The target is a bacterial ATP-binding protein, possibly a single domain of it.

Target sequence: MQQGESLTLEFKSDAKCLPDCDLIAAVVSLANTNGGSLILGVEGSGEVTGLHRKHQSMQGLSAFIANKTTPPVFVEVIGHQLDDCTIAQIIVQKSRQLISTSEDLLQHRRFVVA

Starting nanobody, numbered sequentially along the chain: QVQLVESGGGLVQAGDSLTLSCAASGRSISRYAMGWFRQHPGKEREFVASILRNVDLAYYADSVKGRFTISRDDVKNMVYLQMNSLKPEDTAVYYCAAKRRVSFLTGAEDYEYWGQGTQVTVSS

Every structure here was computed, and every statement about binding is a prediction from a modelled interface rather than a measurement.

## Round 1: positions 102 and 104

V102N+F104L changed two residues in the binder's CDR3. Val102 lay against target Leu82, while Phe104 sat among target Leu9, Phe11, Val42, Gly46, Val48 and Ile87 and shared a backbone hydrogen bond with Gly46. Predicted affinity decreased sharply, and the starting design remained the parent. The model found no reliable binding arrangement, and this round alone could not assign the loss to either replacement.

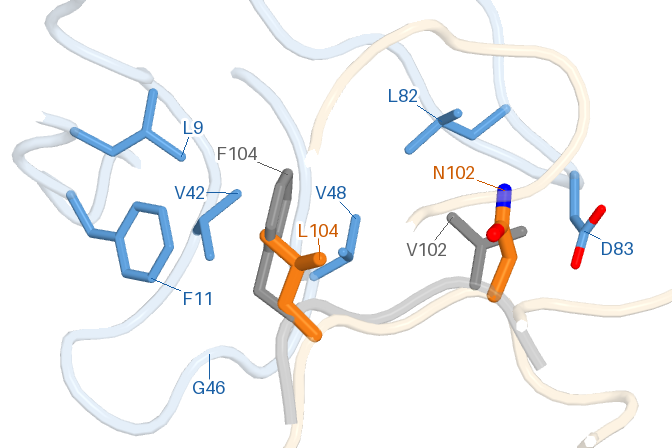
V102N+F104L near target Phe11, Val48 and Leu82, with old side chains gray, new ones orange and target residues blue. Here and below, any dashes link polar atoms that lie close in one sampled model; a bond that most other predictions lack is treated as absent in the text.

## Round 2: positions 57 and 104

L57S+F104S put serine in place of the same phenylalanine and of CDR2 Leu57, which grazed target Ile39, His80, Ile87 and Gln89. The result was a large predicted loss. The variant had no dependable placement, plausibly because small polar side chains cannot cover the nonpolar surface that the originals reached.

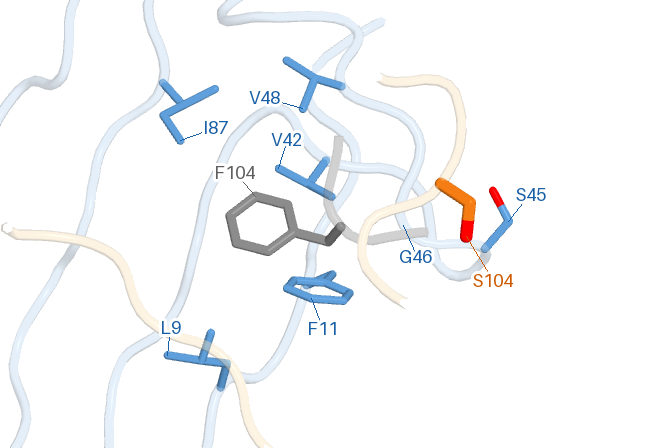
F104S laid onto the parent's pose, near target Leu9, Phe11, Val42 and Val48.

## Round 3: positions 104 and 105

F104V+L105G shortened binder Phe104 and removed the side chain of Leu105, which rested on target Gly46 and Glu47. By the model, this variant was far less likely to bind. Its position was uncertain, and shrinking two adjacent residues probably removed too much hydrophobic contact.

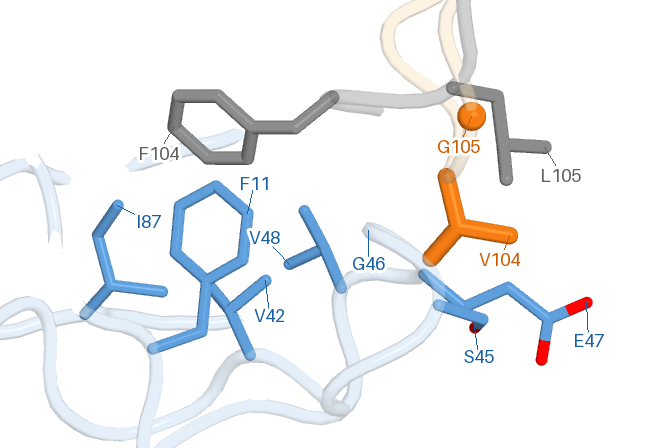
F104V+L105G laid onto the parent's pose, near target Phe11, Gly46 and Glu47.

## Round 4: position 105

L105I exchanged the binder leucine over target Gly46 and Glu47 for its isomer. Predicted affinity increased, and the variant became the parent. Ile105 touched the same two residues, so the contacts did not explain the gain. Branching closer to the backbone may have fitted this target loop better or steadied CDR3.

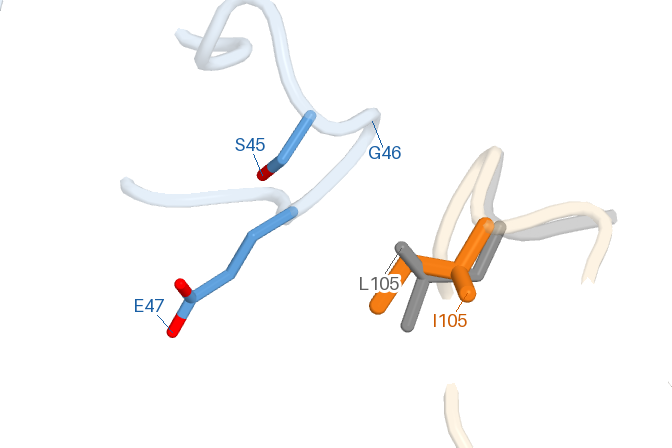
L105I beside target Ser45, Gly46 and Glu47.

## Round 5: position 56

D56T removed a negative charge from CDR2, where Asp56 had no consistent target contact. Predicted affinity was essentially unchanged, and the parent was kept. Thr56 also found no steady partner, suggesting that this side chain contributed little.

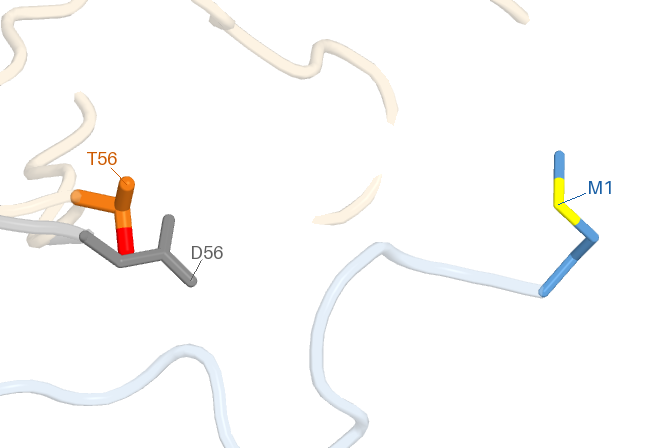
D56T with target Met1.

## Round 6: position 104

F104W enlarged the binder ring that, in this parent, met target Leu9, Phe11, Val42, Gly46 and Val48. The variant was far inferior by the score. No convincing complex emerged. Tryptophan preserved aromatic character, so its size or shape probably did not suit the pocket.

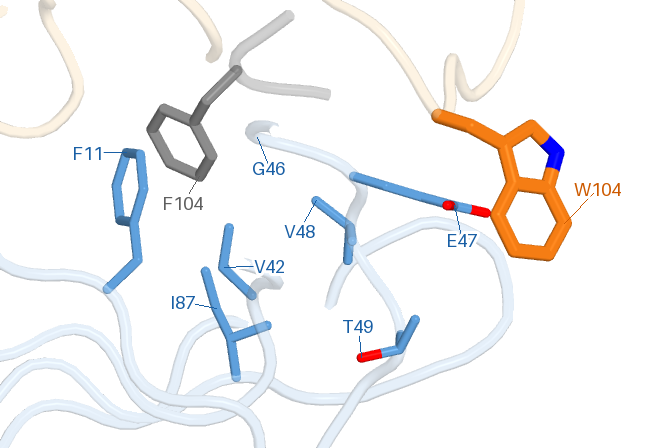
F104W laid onto the parent's pose, near target Phe11, Val42, Val48 and Ile87.

## Round 7: position 104

F104L, this time alone, put an aliphatic side chain in place of the ring in that pocket. A large predicted loss followed. The model could not place the binder reliably, which suggested that hydrophobicity was insufficient without phenylalanine's flat face and reach.

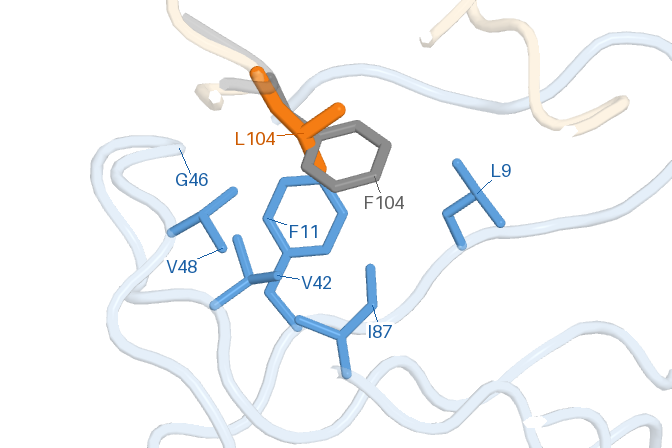
F104L among target Leu9, Phe11, Val42 and Val48.

## Round 8: position 102

V102N, also alone, made the binder residue against target Leu82 polar. The variant was more likely to bind, by the model, and became the parent.

Asn102 only brushed target Val48, Leu82 and Asp83. Binder Leu52 now lay against Leu82, while Phe104 lost its contact with target Val48. A small rearrangement may have let the leucine cover Leu82, leaving asparagine at a more polar edge. Together with round 7, this pointed to F104L as the cause of the loss in round 1, where it had masked a potentially useful replacement.

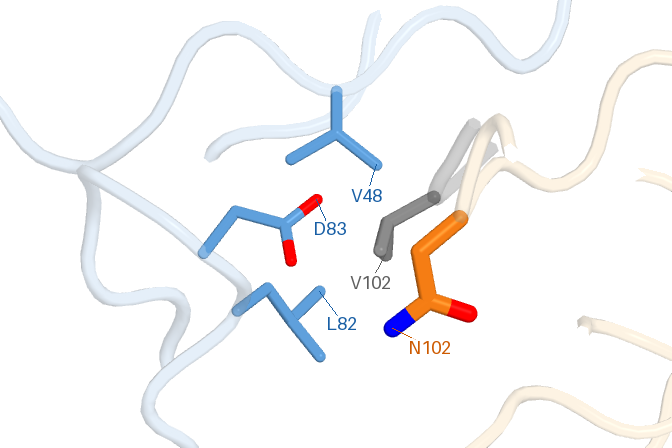
V102N near target Val48, Leu82 and Asp83.

## Round 9: position 103

S103G removed the side chain of binder Ser103, which lightly touched target Gly46 and Val48. Predicted affinity fell steeply. No reliable pose remained, an effect that such light contacts did not explain. Glycine may have loosened the backbone that presents neighbouring Phe104.

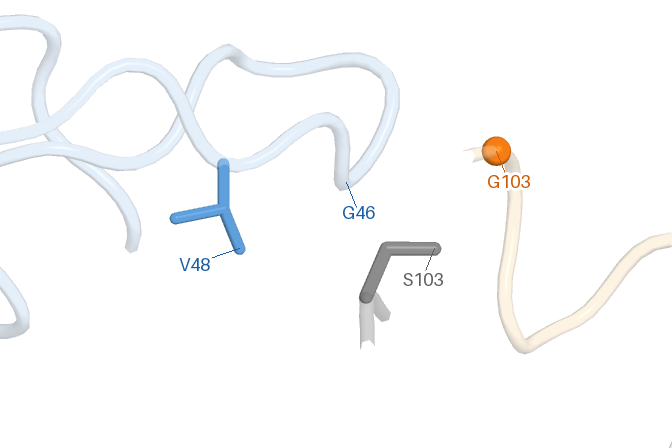
S103G laid onto the parent's pose, beside target Gly46 and Val48.

## Round 10: position 101

R101G replaced the CDR3 arginine that formed a salt bridge with target Glu47. The variant was inferior by the score and was set aside. Gly101 made no lasting target contact. Losing the charge pair was the likely cost, although added flexibility could have contributed.

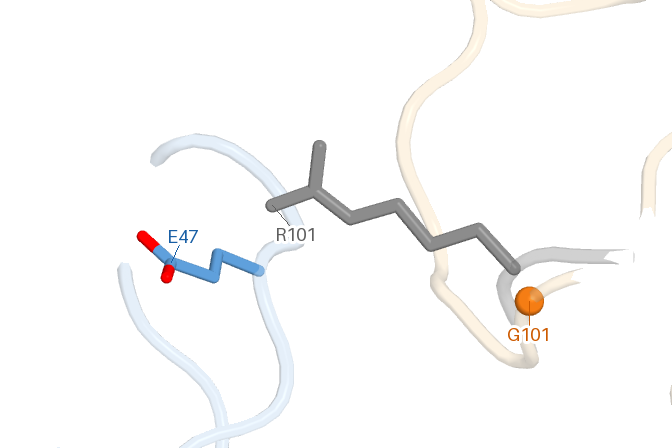
R101G with target Glu47.

## Round 11: position 57

L57R introduced a long, charged side chain where binder Leu57 now rested against target His80. By the model, binding became much less likely. The variant had no well-defined placement. Arginine was probably hard to accommodate against target strands bearing nonpolar Ile39 and Ile87.

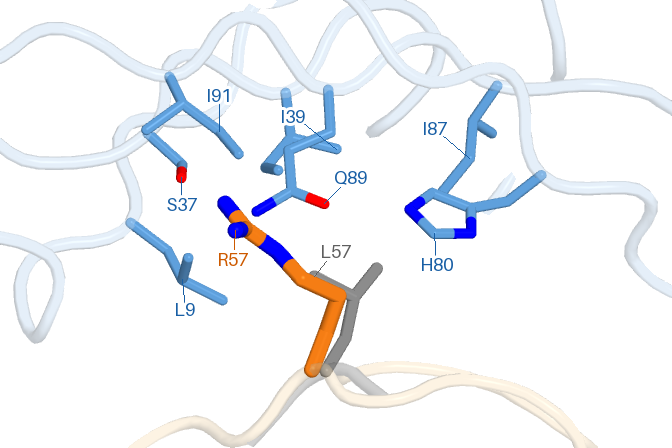
L57R laid onto the parent's pose, near target Ile39, His80, Ile87 and Gln89.

## Round 12: positions 58 and 103

A58P+S103N changed two binder residues with only glancing contacts: Ala58 with target Leu9, and Ser103 with target Gly46 and Val48. The pair gave a predicted gain, and both were carried forward.

Pro58 still grazed Leu9, and Asn103 added a light touch on target Glu47. Elsewhere, binder Leu57 settled against target Ile39, and Phe104 regained target Val48. The pair may have helped by shaping the loops around these hydrophobic residues, but neither replacement was tested alone.

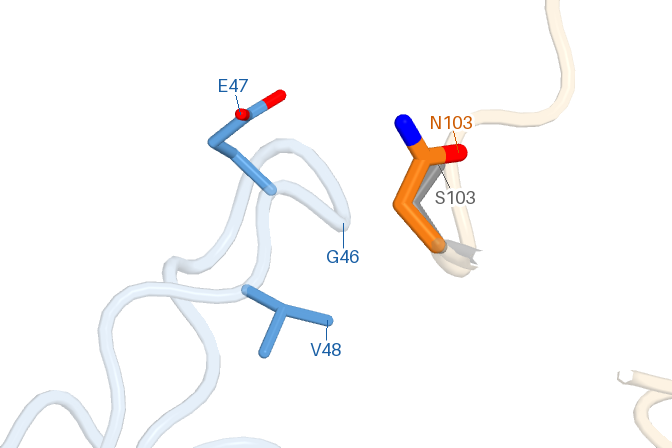
S103N beside target Gly46, Glu47 and Val48.

## Round 13: position 58

P58R replaced the new binder proline at the fringe of target Leu9. The variant was about level by the score, so Pro58 stayed. Arg58 skimmed Leu9 too, although the contacts just gained by binder Leu57 and Phe104 disappeared. Neither proline nor those contacts therefore seemed essential to the previous gain, which hinted at a role for Asn103.

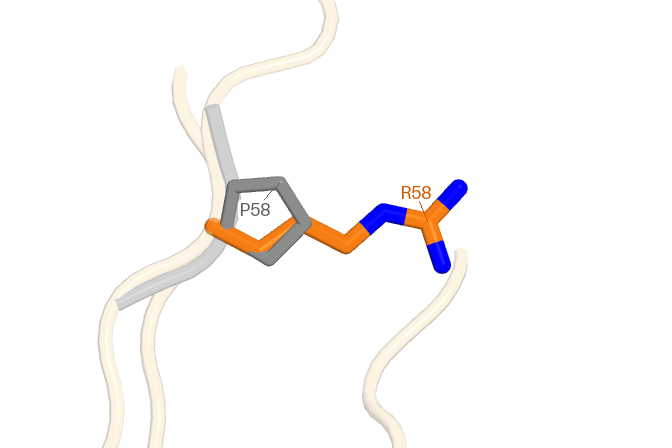
P58R, with no target residue close enough to be drawn.

## Round 14: positions 101 and 104

R101F+F104L replaced both the binder arginine paired with target Glu47 and the ring seated on target Phe11, Val42, Gly46 and Val48. Predicted affinity decreased, and the parent was retained.

Phe101 had no steady partner. Leu104 lost Val48 but kept the other contacts and the backbone hydrogen bond, while binder Leu57 traded target His80 and Gln89 for Leu9. This background seemed to tolerate leucine better than earlier ones had. The loss could have come from the missing salt bridge, the less well filled pocket, or both.

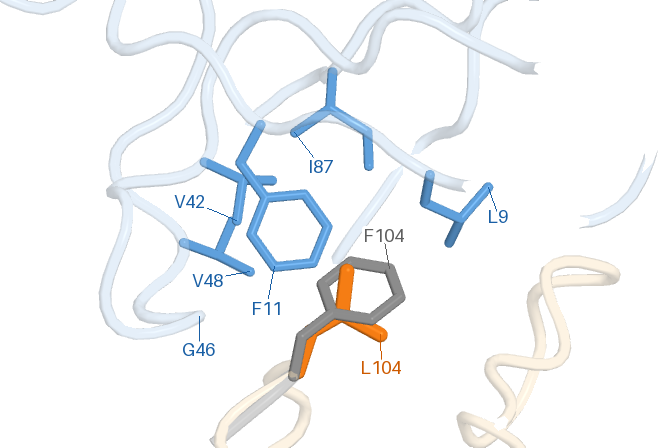
F104L among target Phe11, Val42, Gly46 and Val48.

## Round 15: position 52

L52K put a positive charge on the CDR2 residue covering target Leu82. The outcome was a predicted loss, and leucine was kept. Lys52 still lay against Leu82. Binder Asn102 gained packing on Leu82 and a backbone hydrogen bond to target Asp83, and Phe104 reached target Ile87. The added contacts did not explain the result, but the cost of holding a charge beside a nonpolar patch may have outweighed them.

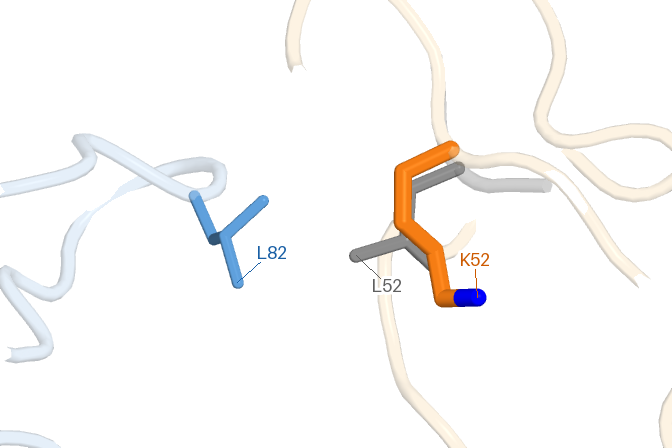
L52K beside target Leu82.

## Round 16: position 59

Y59W enlarged the CDR2 aromatic residue lying on target Leu9 and Phe11. The variant was less likely to bind, by the model, and was not adopted. Trp59 had the same partners, leaving the cause unclear. The larger ring may have fitted less well, or the tyrosine hydroxyl may have mattered.

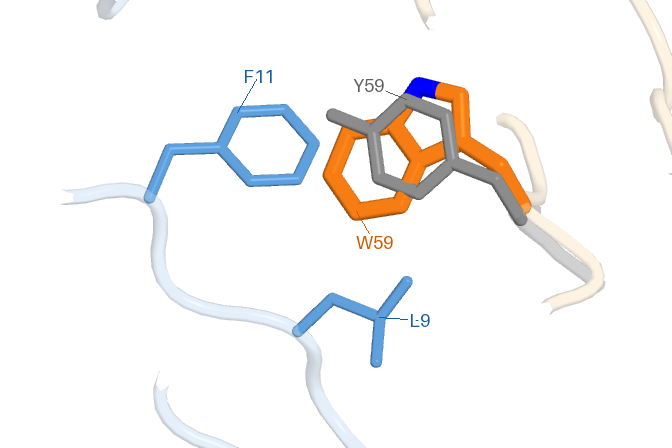
Y59W against target Leu9 and Phe11.

## The resulting design

The best design came from round 12 and carried A58P+V102N+S103N+L105I. It was far superior to the start by the score, and its interface was modelled with confidence.

Final sequence: QVQLVESGGGLVQAGDSLTLSCAASGRSISRYAMGWFRQHPGKEREFVASILRNVDLPYYADSVKGRFTISRDDVKNMVYLQMNSLKPEDTAVYYCAAKRRNNFITGAEDYEYWGQGTQVTVSS

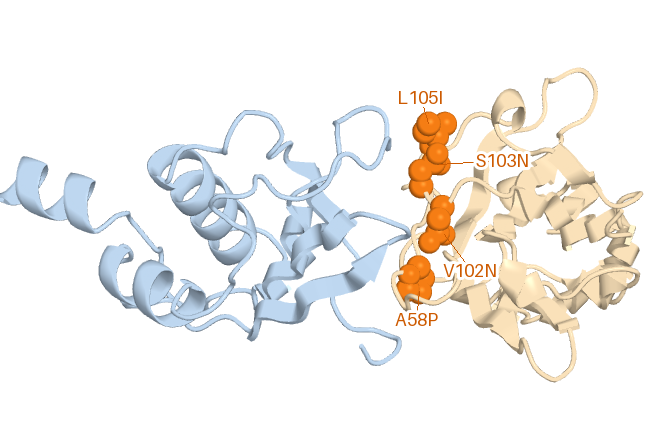
The whole final complex, with the target pale blue, the binder pale orange and side chains that differ from the start as orange spheres.

## What the predictions favored

In CDR3, the predictions favored phenylalanine at 104, seated among target Phe11, Val42 and Val48 and hydrogen-bonded through its backbone to Gly46. Around it, they preferred isoleucine at 105 over target Gly46 and Glu47, arginine at 101 to pair with Glu47, and asparagine at 102. Position 103 accepted the small polar side chains of serine and asparagine.

In CDR2, they favored uncharged packing on the target's strands: Leu52 on target Leu82, Leu57 on target Ile39, His80 and Gln89, and Tyr59 on target Leu9 and Phe11. Binder positions 56 and 58 appeared more permissive. Other modelled contacts were never varied: binder Arg53 paired with target Asp83, Val55 lay on target His80 and Leu82, and framework Tyr60 and Lys65 met target Leu7.

The predictions argued against a smaller or larger residue at binder position 104, glycine at 103, removal of the arginine at 101, positive charge at 52 or 57, and tryptophan at 59.